Biochemist: What is the target?

Structural biologist: It is a YybH family protein from Serratia entomophila, or possibly one domain of it. The site is a face of beta strands and their neighbouring loops.

Biochemist: Here is the target sequence: MPAIKPEECDLLMSQAFRNKNIEDILSLYEKDGVLVLDNAKTATGYCAIREAMQPYMAAEEFELTAEPVAFLSAKGDIALTRAAWSAQVRGEDGSISKVSGKSVAIVRRQPDGTWLFVLDHPNGAD

And here is the starting 63-residue minibinder: SEEEEVEREVSELVERALRYMIREHGGGELSDVPPELRRRMLEFAALAKEVLRRQIRRRLAAQ

In silico complex, binder last:
Amino acid sequence: MPAIKPEECDLLMSQAFRNKNIEDILSLYEKDGVLVLDNAKTATGYCAIREAMQPYMAAEEFELTAEPVAFLSAKGDIALTRAAWSAQVRGEDGSISKVSGKSVAIVRRQPDGTWLFVLDHPNGAD
Amino acid sequence: SEEEEVEREVSELVERALRYMIREHGGGELSDVPPELRRRMLEFAALAKEVLRRQIRRRLAAQ
């Protein structure tokens, strides 16, 4: 189910993480989309993003903790989105740790009317 | 000029998003935000502006 509103990109991302479906995660980015990593490092394009996402695939119970918000450009074809998320990480000793973040992203409307990530910063508003 | 229009759209969008994030922390100005969060907001704003310029220029070139 594609995003038909810009803020739905964040909702679909949370669903893809809950399903542990890396292909669905990647499908939410444009071909040359950018994922921001720690310390301003970035991953550009599907191959780099797939590699960067591997540590996050262990997270469980991924959810949005607030309704995502979108700020559309005047032309309505580009938007900034803001979301909040949480997840759980299970250690090898069976312990559960909660992790969370506040994301900021740029999404762009595609020719078919759906929206994809151009820039995704999972901790951009922390 | 076209360059002026690009910068105006970029600035307006980024400024709206920044004001929202500042209000999330209960502040009215960027200086009200804790220093580490302020640094992250400014870093994101710079990166976002570069990406937005590229995308808006693509839109204009396709018209």

How are the designs judged?

Structural biologist: Each is compared with the parent sequence, the best design up to that point. All structures and effects on binding are computed predictions, not measurements.

Biochemist: What does Q55H do, in the binder's second helix?

Structural biologist: The predicted effect is strongly positive. Gln55 hydrogen-bonds to the target's Arg108 and rests against Val118. His55 gives up Val118 but keeps the Arg108 bond, adds one to Asp77 and packs against Ile78. Its ring can both donate and accept hydrogen bonds, which probably suits a spot between an acid and a base. This becomes the parent sequence.

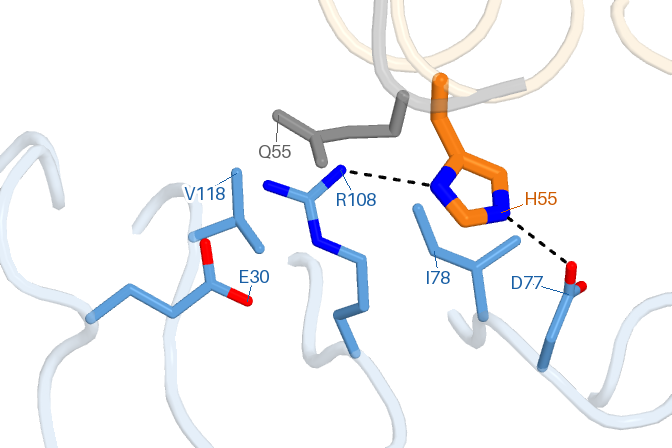
Q55H, with the old side chain gray, the new one orange, and target residues including Asp77, Ile78 and Arg108 blue. Dashes in these pictures mark polar contacts in a single prediction; the discussion ignores those that don't recur across predictions.

Biochemist: And M21F, in the first helix?

Structural biologist: The modelled interaction gets much weaker. Phe21 lies against the target's Arg82, Val104 and Ala125, just as Met21 does. A rigid ring may fit less comfortably than a flexible chain, but the contacts offer no clear explanation.

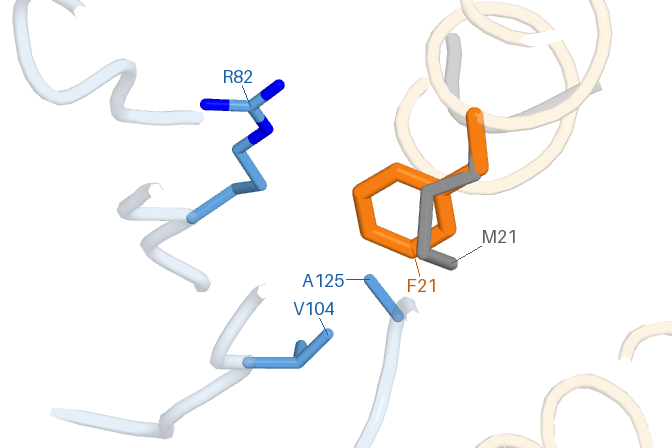
M21F beside the target's Arg82, Val104 and Ala125.

Biochemist: What about Y20W, next door?

Structural biologist: That has a large negative predicted effect. Tryptophan keeps tyrosine's partners on the target, Val69, Phe71 and Arg82, but the binder's Ala17 loses Phe71 and its Ala48 loses Ile106. The bigger ring may disturb how the helices sit.

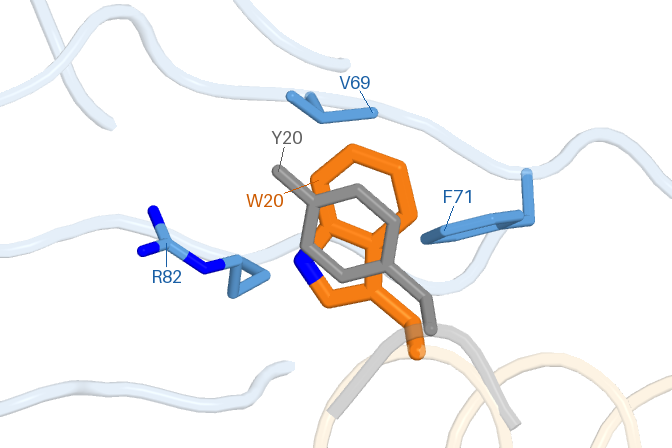
Y20W with the target's Val69, Phe71 and Arg82.

Biochemist: How does R16A fare?

Structural biologist: The modelled interaction weakens. From the first helix, Arg16 hydrogen-bonds to the backbone of the target's Leu72. Alanine's methyl group cannot do that and only grazes Phe71, so the missing bond is the likely cost.

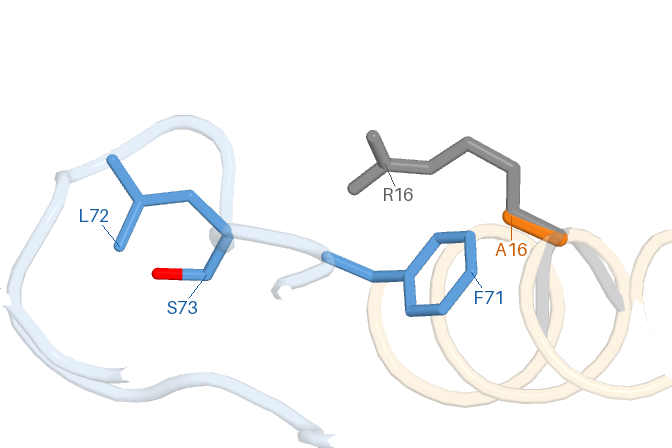
R16A near the target's Phe71, Leu72 and Ser73.

Biochemist: What happens with F44L, in the second helix?

Structural biologist: Here the predicted effect is positive. Phe44 packs against the target's Val104, Ala105, Leu119 and His121. Leu44 keeps only Val104 of these and picks up Gly124, while the binder's Arg40 gains a hydrogen bond to the backbone of Asp126. The smaller hydrophobic side chain may let the helix settle against that loop. The parent sequence now carries Q55H+F44L.

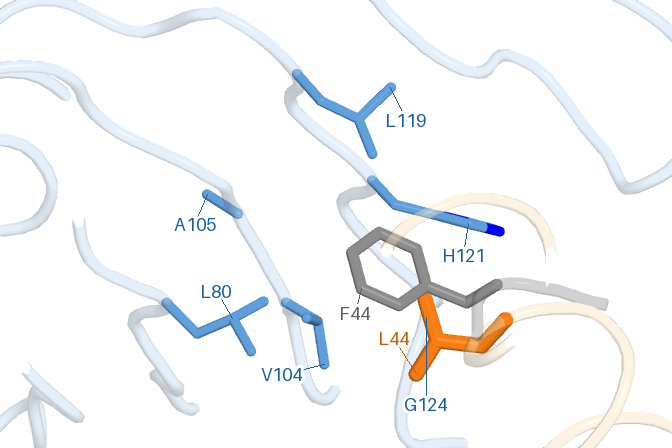
F44L among target residues including Val104, Leu119, His121 and Gly124.

Biochemist: And L47I, a turn further along?

Structural biologist: The modelled interaction becomes far weaker. Leu47 sits against the target's Leu119, which Ile47 hardly reaches. The two are isomers, but isoleucine branches closer to the backbone, which probably puts its bulk in a less useful place.

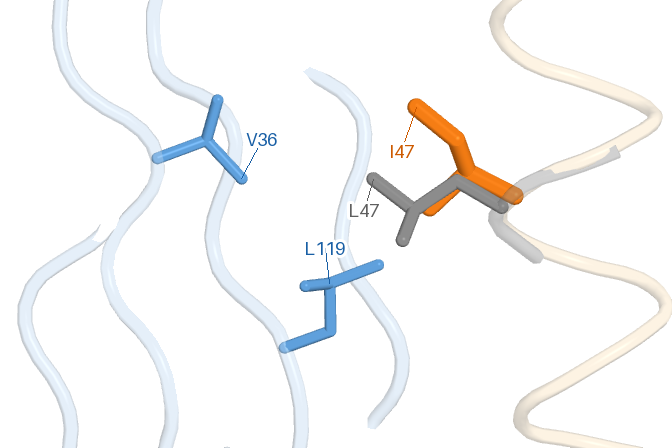
L47I beside the target's Val36 and Leu119.

Biochemist: What does R16Q do?

Structural biologist: Its predicted effect is strongly negative. Gln16 packs on the target's Phe71 but loses arginine's hydrogen bond to the Leu72 backbone. Alanine loses it too, so arginine's long reach and charged tip seem to matter. The contacts don't say why glutamine costs so much.

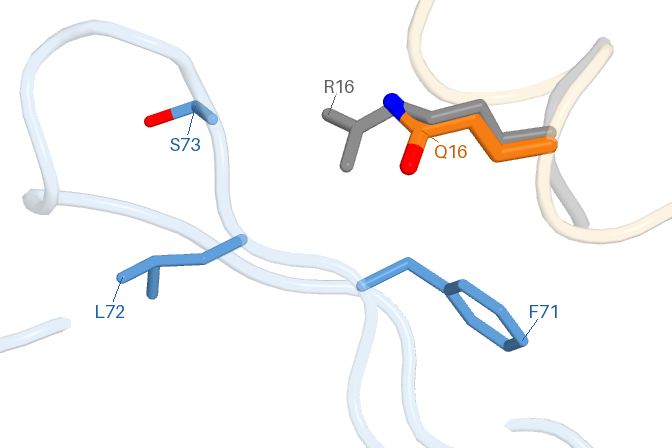
R16Q near the target's Phe71, Leu72 and Ser73.

Biochemist: How about M21W?

Structural biologist: The modelled interaction is essentially unchanged, so the parent sequence stays. Met21 here rests on the target's Ala125, whereas Trp21 only brushes Ala125 and Arg82. The binder shifts, its Glu5 forming a salt bridge with Lys75 while its Val51 leaves Ile106. Gains and losses may cancel. Bulk alone therefore seems a poor explanation for the phenylalanine result.

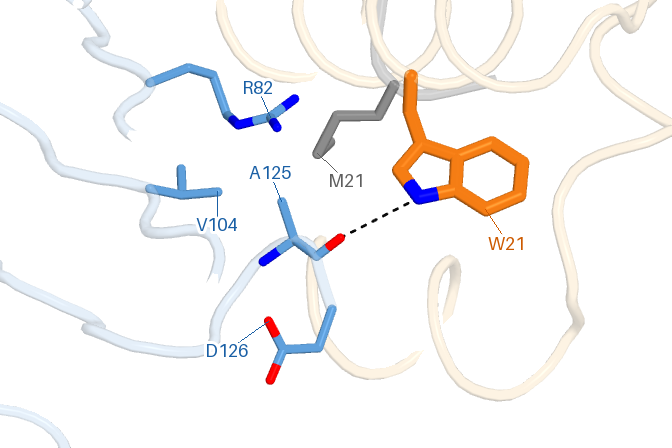
M21W with the target's Arg82, Val104, Ala125 and Asp126.

Biochemist: What comes of L44K?

Structural biologist: The predicted effect is negative. Like leucine, Lys44 touches the target's Gly124, and it adds packing on His121 and a hydrogen bond to the Asn123 backbone. But it leaves Val104, and the polar bond apparently doesn't repay that hydrophobic contact.

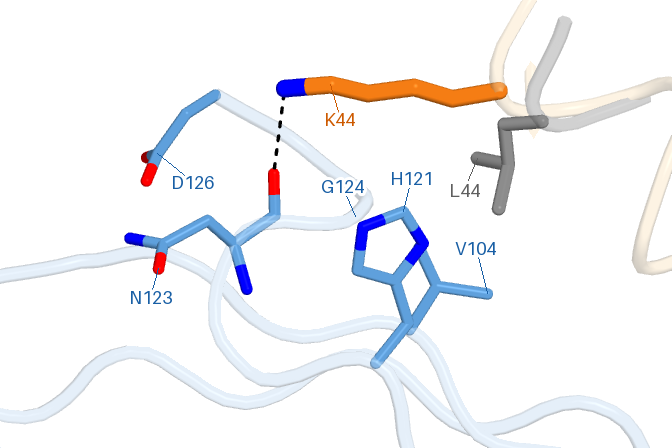
L44K among target residues including Val104, His121, Asn123 and Gly124.

Biochemist: And the swap E43D?

Structural biologist: The predicted effect is about neutral, and the swap isn't kept. Neither acid makes a lasting contact with the target from this second-helix position, so shortening the side chain while keeping its charge presumably changes little.

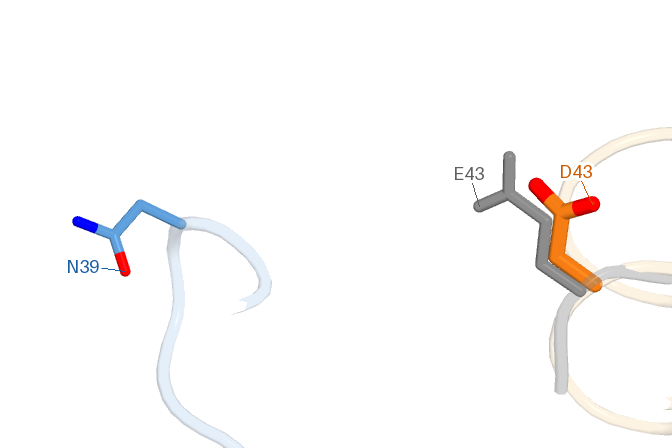
E43D and the target's Asn39.

Biochemist: What about V14E, in the first helix?

Structural biologist: The modelled interaction weakens sharply. Val14 only skims the target's Leu80, and Glu14 has no stable partner on the target. Elsewhere, the binder's Leu47 loses Leu119. A charge near that hydrophobic surface may upset the binder's packing, though the direct contacts explain little.

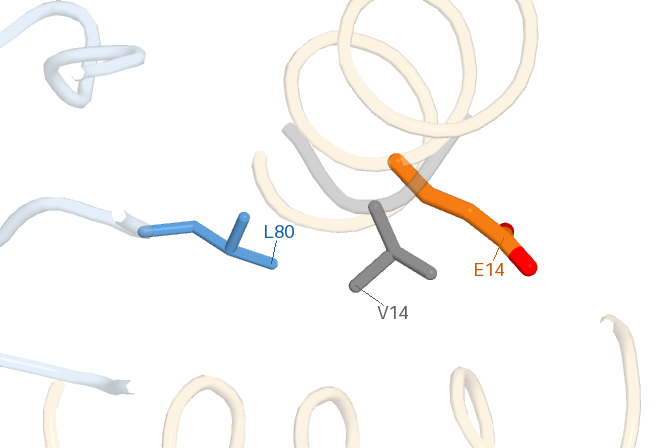
V14E and the target's Leu80.

Biochemist: How does Y20E turn out?

Structural biologist: It has a strongly negative predicted effect. Glu20 forms a salt bridge with the target's Arg82 and still touches Phe71, but loses tyrosine's packing on Val69 and Arg82. A charge pair seems a poor substitute for a ring covering that patch.

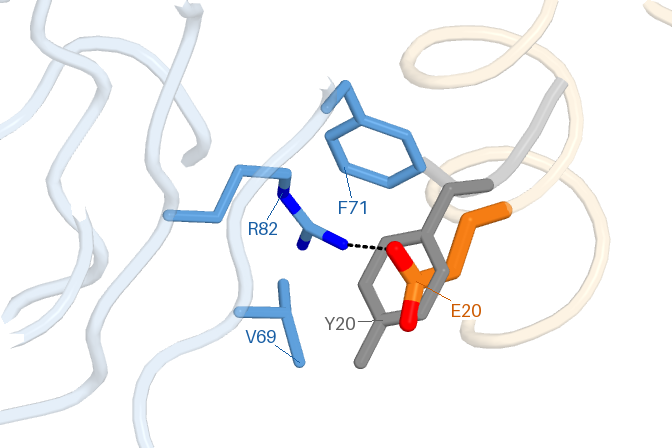
Y20E with the target's Val69, Phe71 and Arg82.

Biochemist: What does L13Y do?

Structural biologist: The modelled interaction gets much weaker. Leu13, in the first helix, nestles against the target's Phe71, Ser73 and Leu80. With tyrosine, the binder's placement is too uncertain to read contacts from. The longer, rigid side chain may simply not fit.

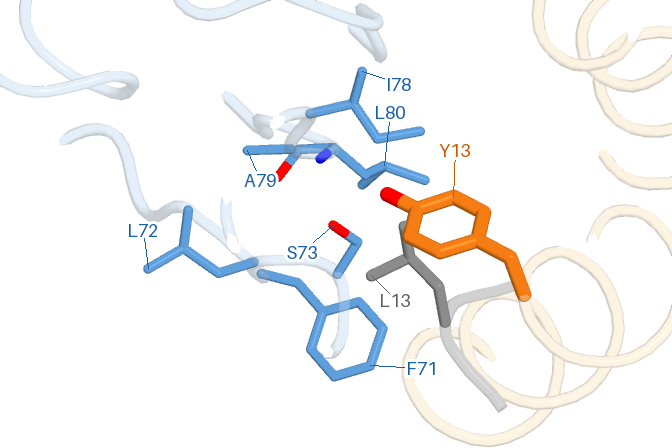
L13Y among target residues including Phe71, Ser73 and Leu80.

Biochemist: And R59K, near the end of the second helix?

Structural biologist: The predicted effect is large and negative. Arg59 forms a salt bridge with the target's Asp77 and lies along Lys75. Lysine keeps the bridge but loses that packing, and the binder's Leu13 comes off Leu80. Positive charge alone appears insufficient here.

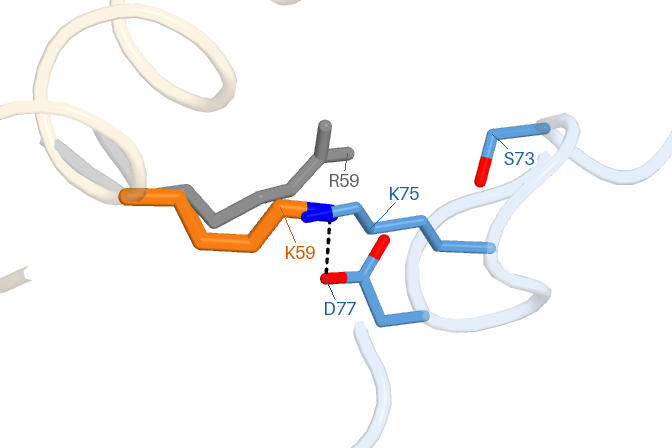
R59K near the target's Ser73, Lys75 and Asp77.

Biochemist: What does Y20W do now that the parent sequence has Leu44?

Structural biologist: Again the modelled interaction is far weaker. Trp20 retains tyrosine's contacts with the target's Val69, Phe71 and Arg82, but the binder's Arg40 loses its bond to the Asp126 backbone. A similar result in both backgrounds suggests that the ring itself fits less well.

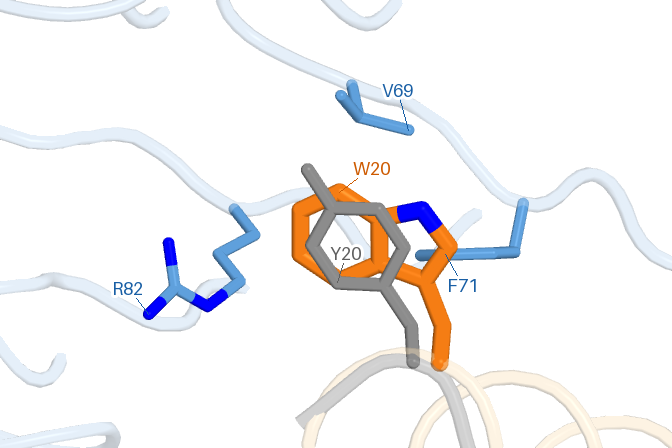
Y20W beside the target's Val69, Phe71 and Arg82.

Biochemist: How does R59Q fare?

Structural biologist: The predicted effect is strongly negative. Gln59 keeps arginine's packing on the target's Lys75, but the salt bridge to Asp77 becomes an ordinary hydrogen bond, and the binder's Leu13 again leaves Leu80. Taken with lysine, this suggests the position needs both charge and packing, which arginine's broad, flat tip can supply.

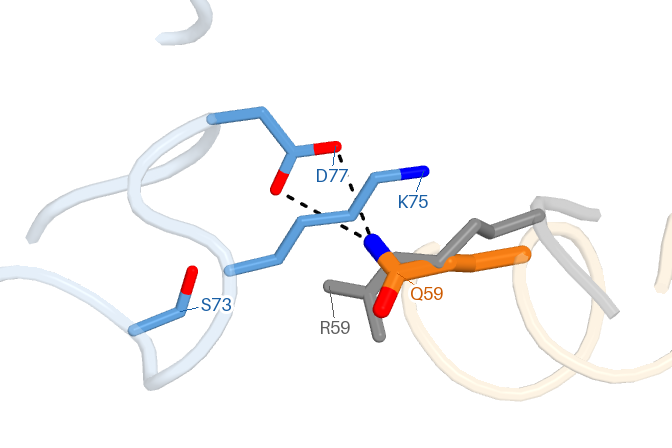
R59Q near the target's Ser73, Lys75 and Asp77.

Biochemist: Which design comes out best overall?

Structural biologist: Q55H+F44L, whose interface is confidently predicted and whose modelled interaction is much stronger than the starting design's. Its sequence is: SEEEEVEREVSELVERALRYMIREHGGGELSDVPPELRRRMLELAALAKEVLRRHIRRRLAAQ

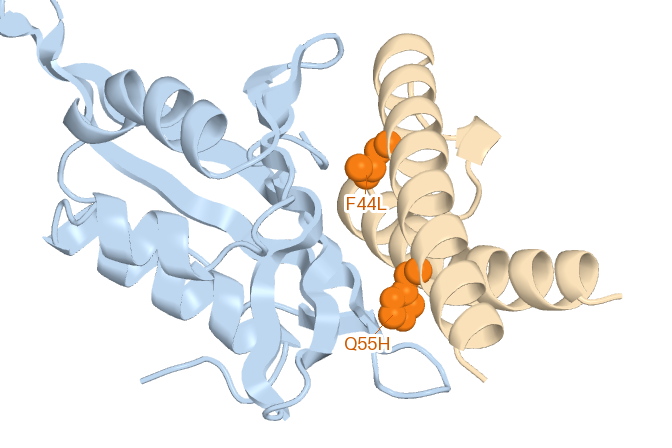
The final complex, with the target pale blue, the binder pale orange, and the changed side chains, Leu44 and His55, as orange spheres.

Biochemist: So what does this target want from a binder?

Structural biologist: The predictions favor well-fitted hydrophobic side chains on the strands. On the binder's first helix, that means Leu13 against the target's Phe71 and Leu80, and Tyr20 over Val69, Phe71 and Arg82. On the second, it means Leu44 on Val104 and Leu47 on Leu119, with Val51 and Leu52, never varied, covering Ile106.

Around that core, they favor specific polar partners: the binder's His55 between the target's Asp77 and Arg108, Arg59 at Asp77 and Lys75, and Arg16 reaching the Leu72 backbone.

They disfavor larger rings at binder positions 13 and 20, phenylalanine at 21, charged swaps like those at 14, 20 and 44, and shortening either of those arginines. Even swaps that look conservative, such as L47I and R59K, carry a large predicted cost.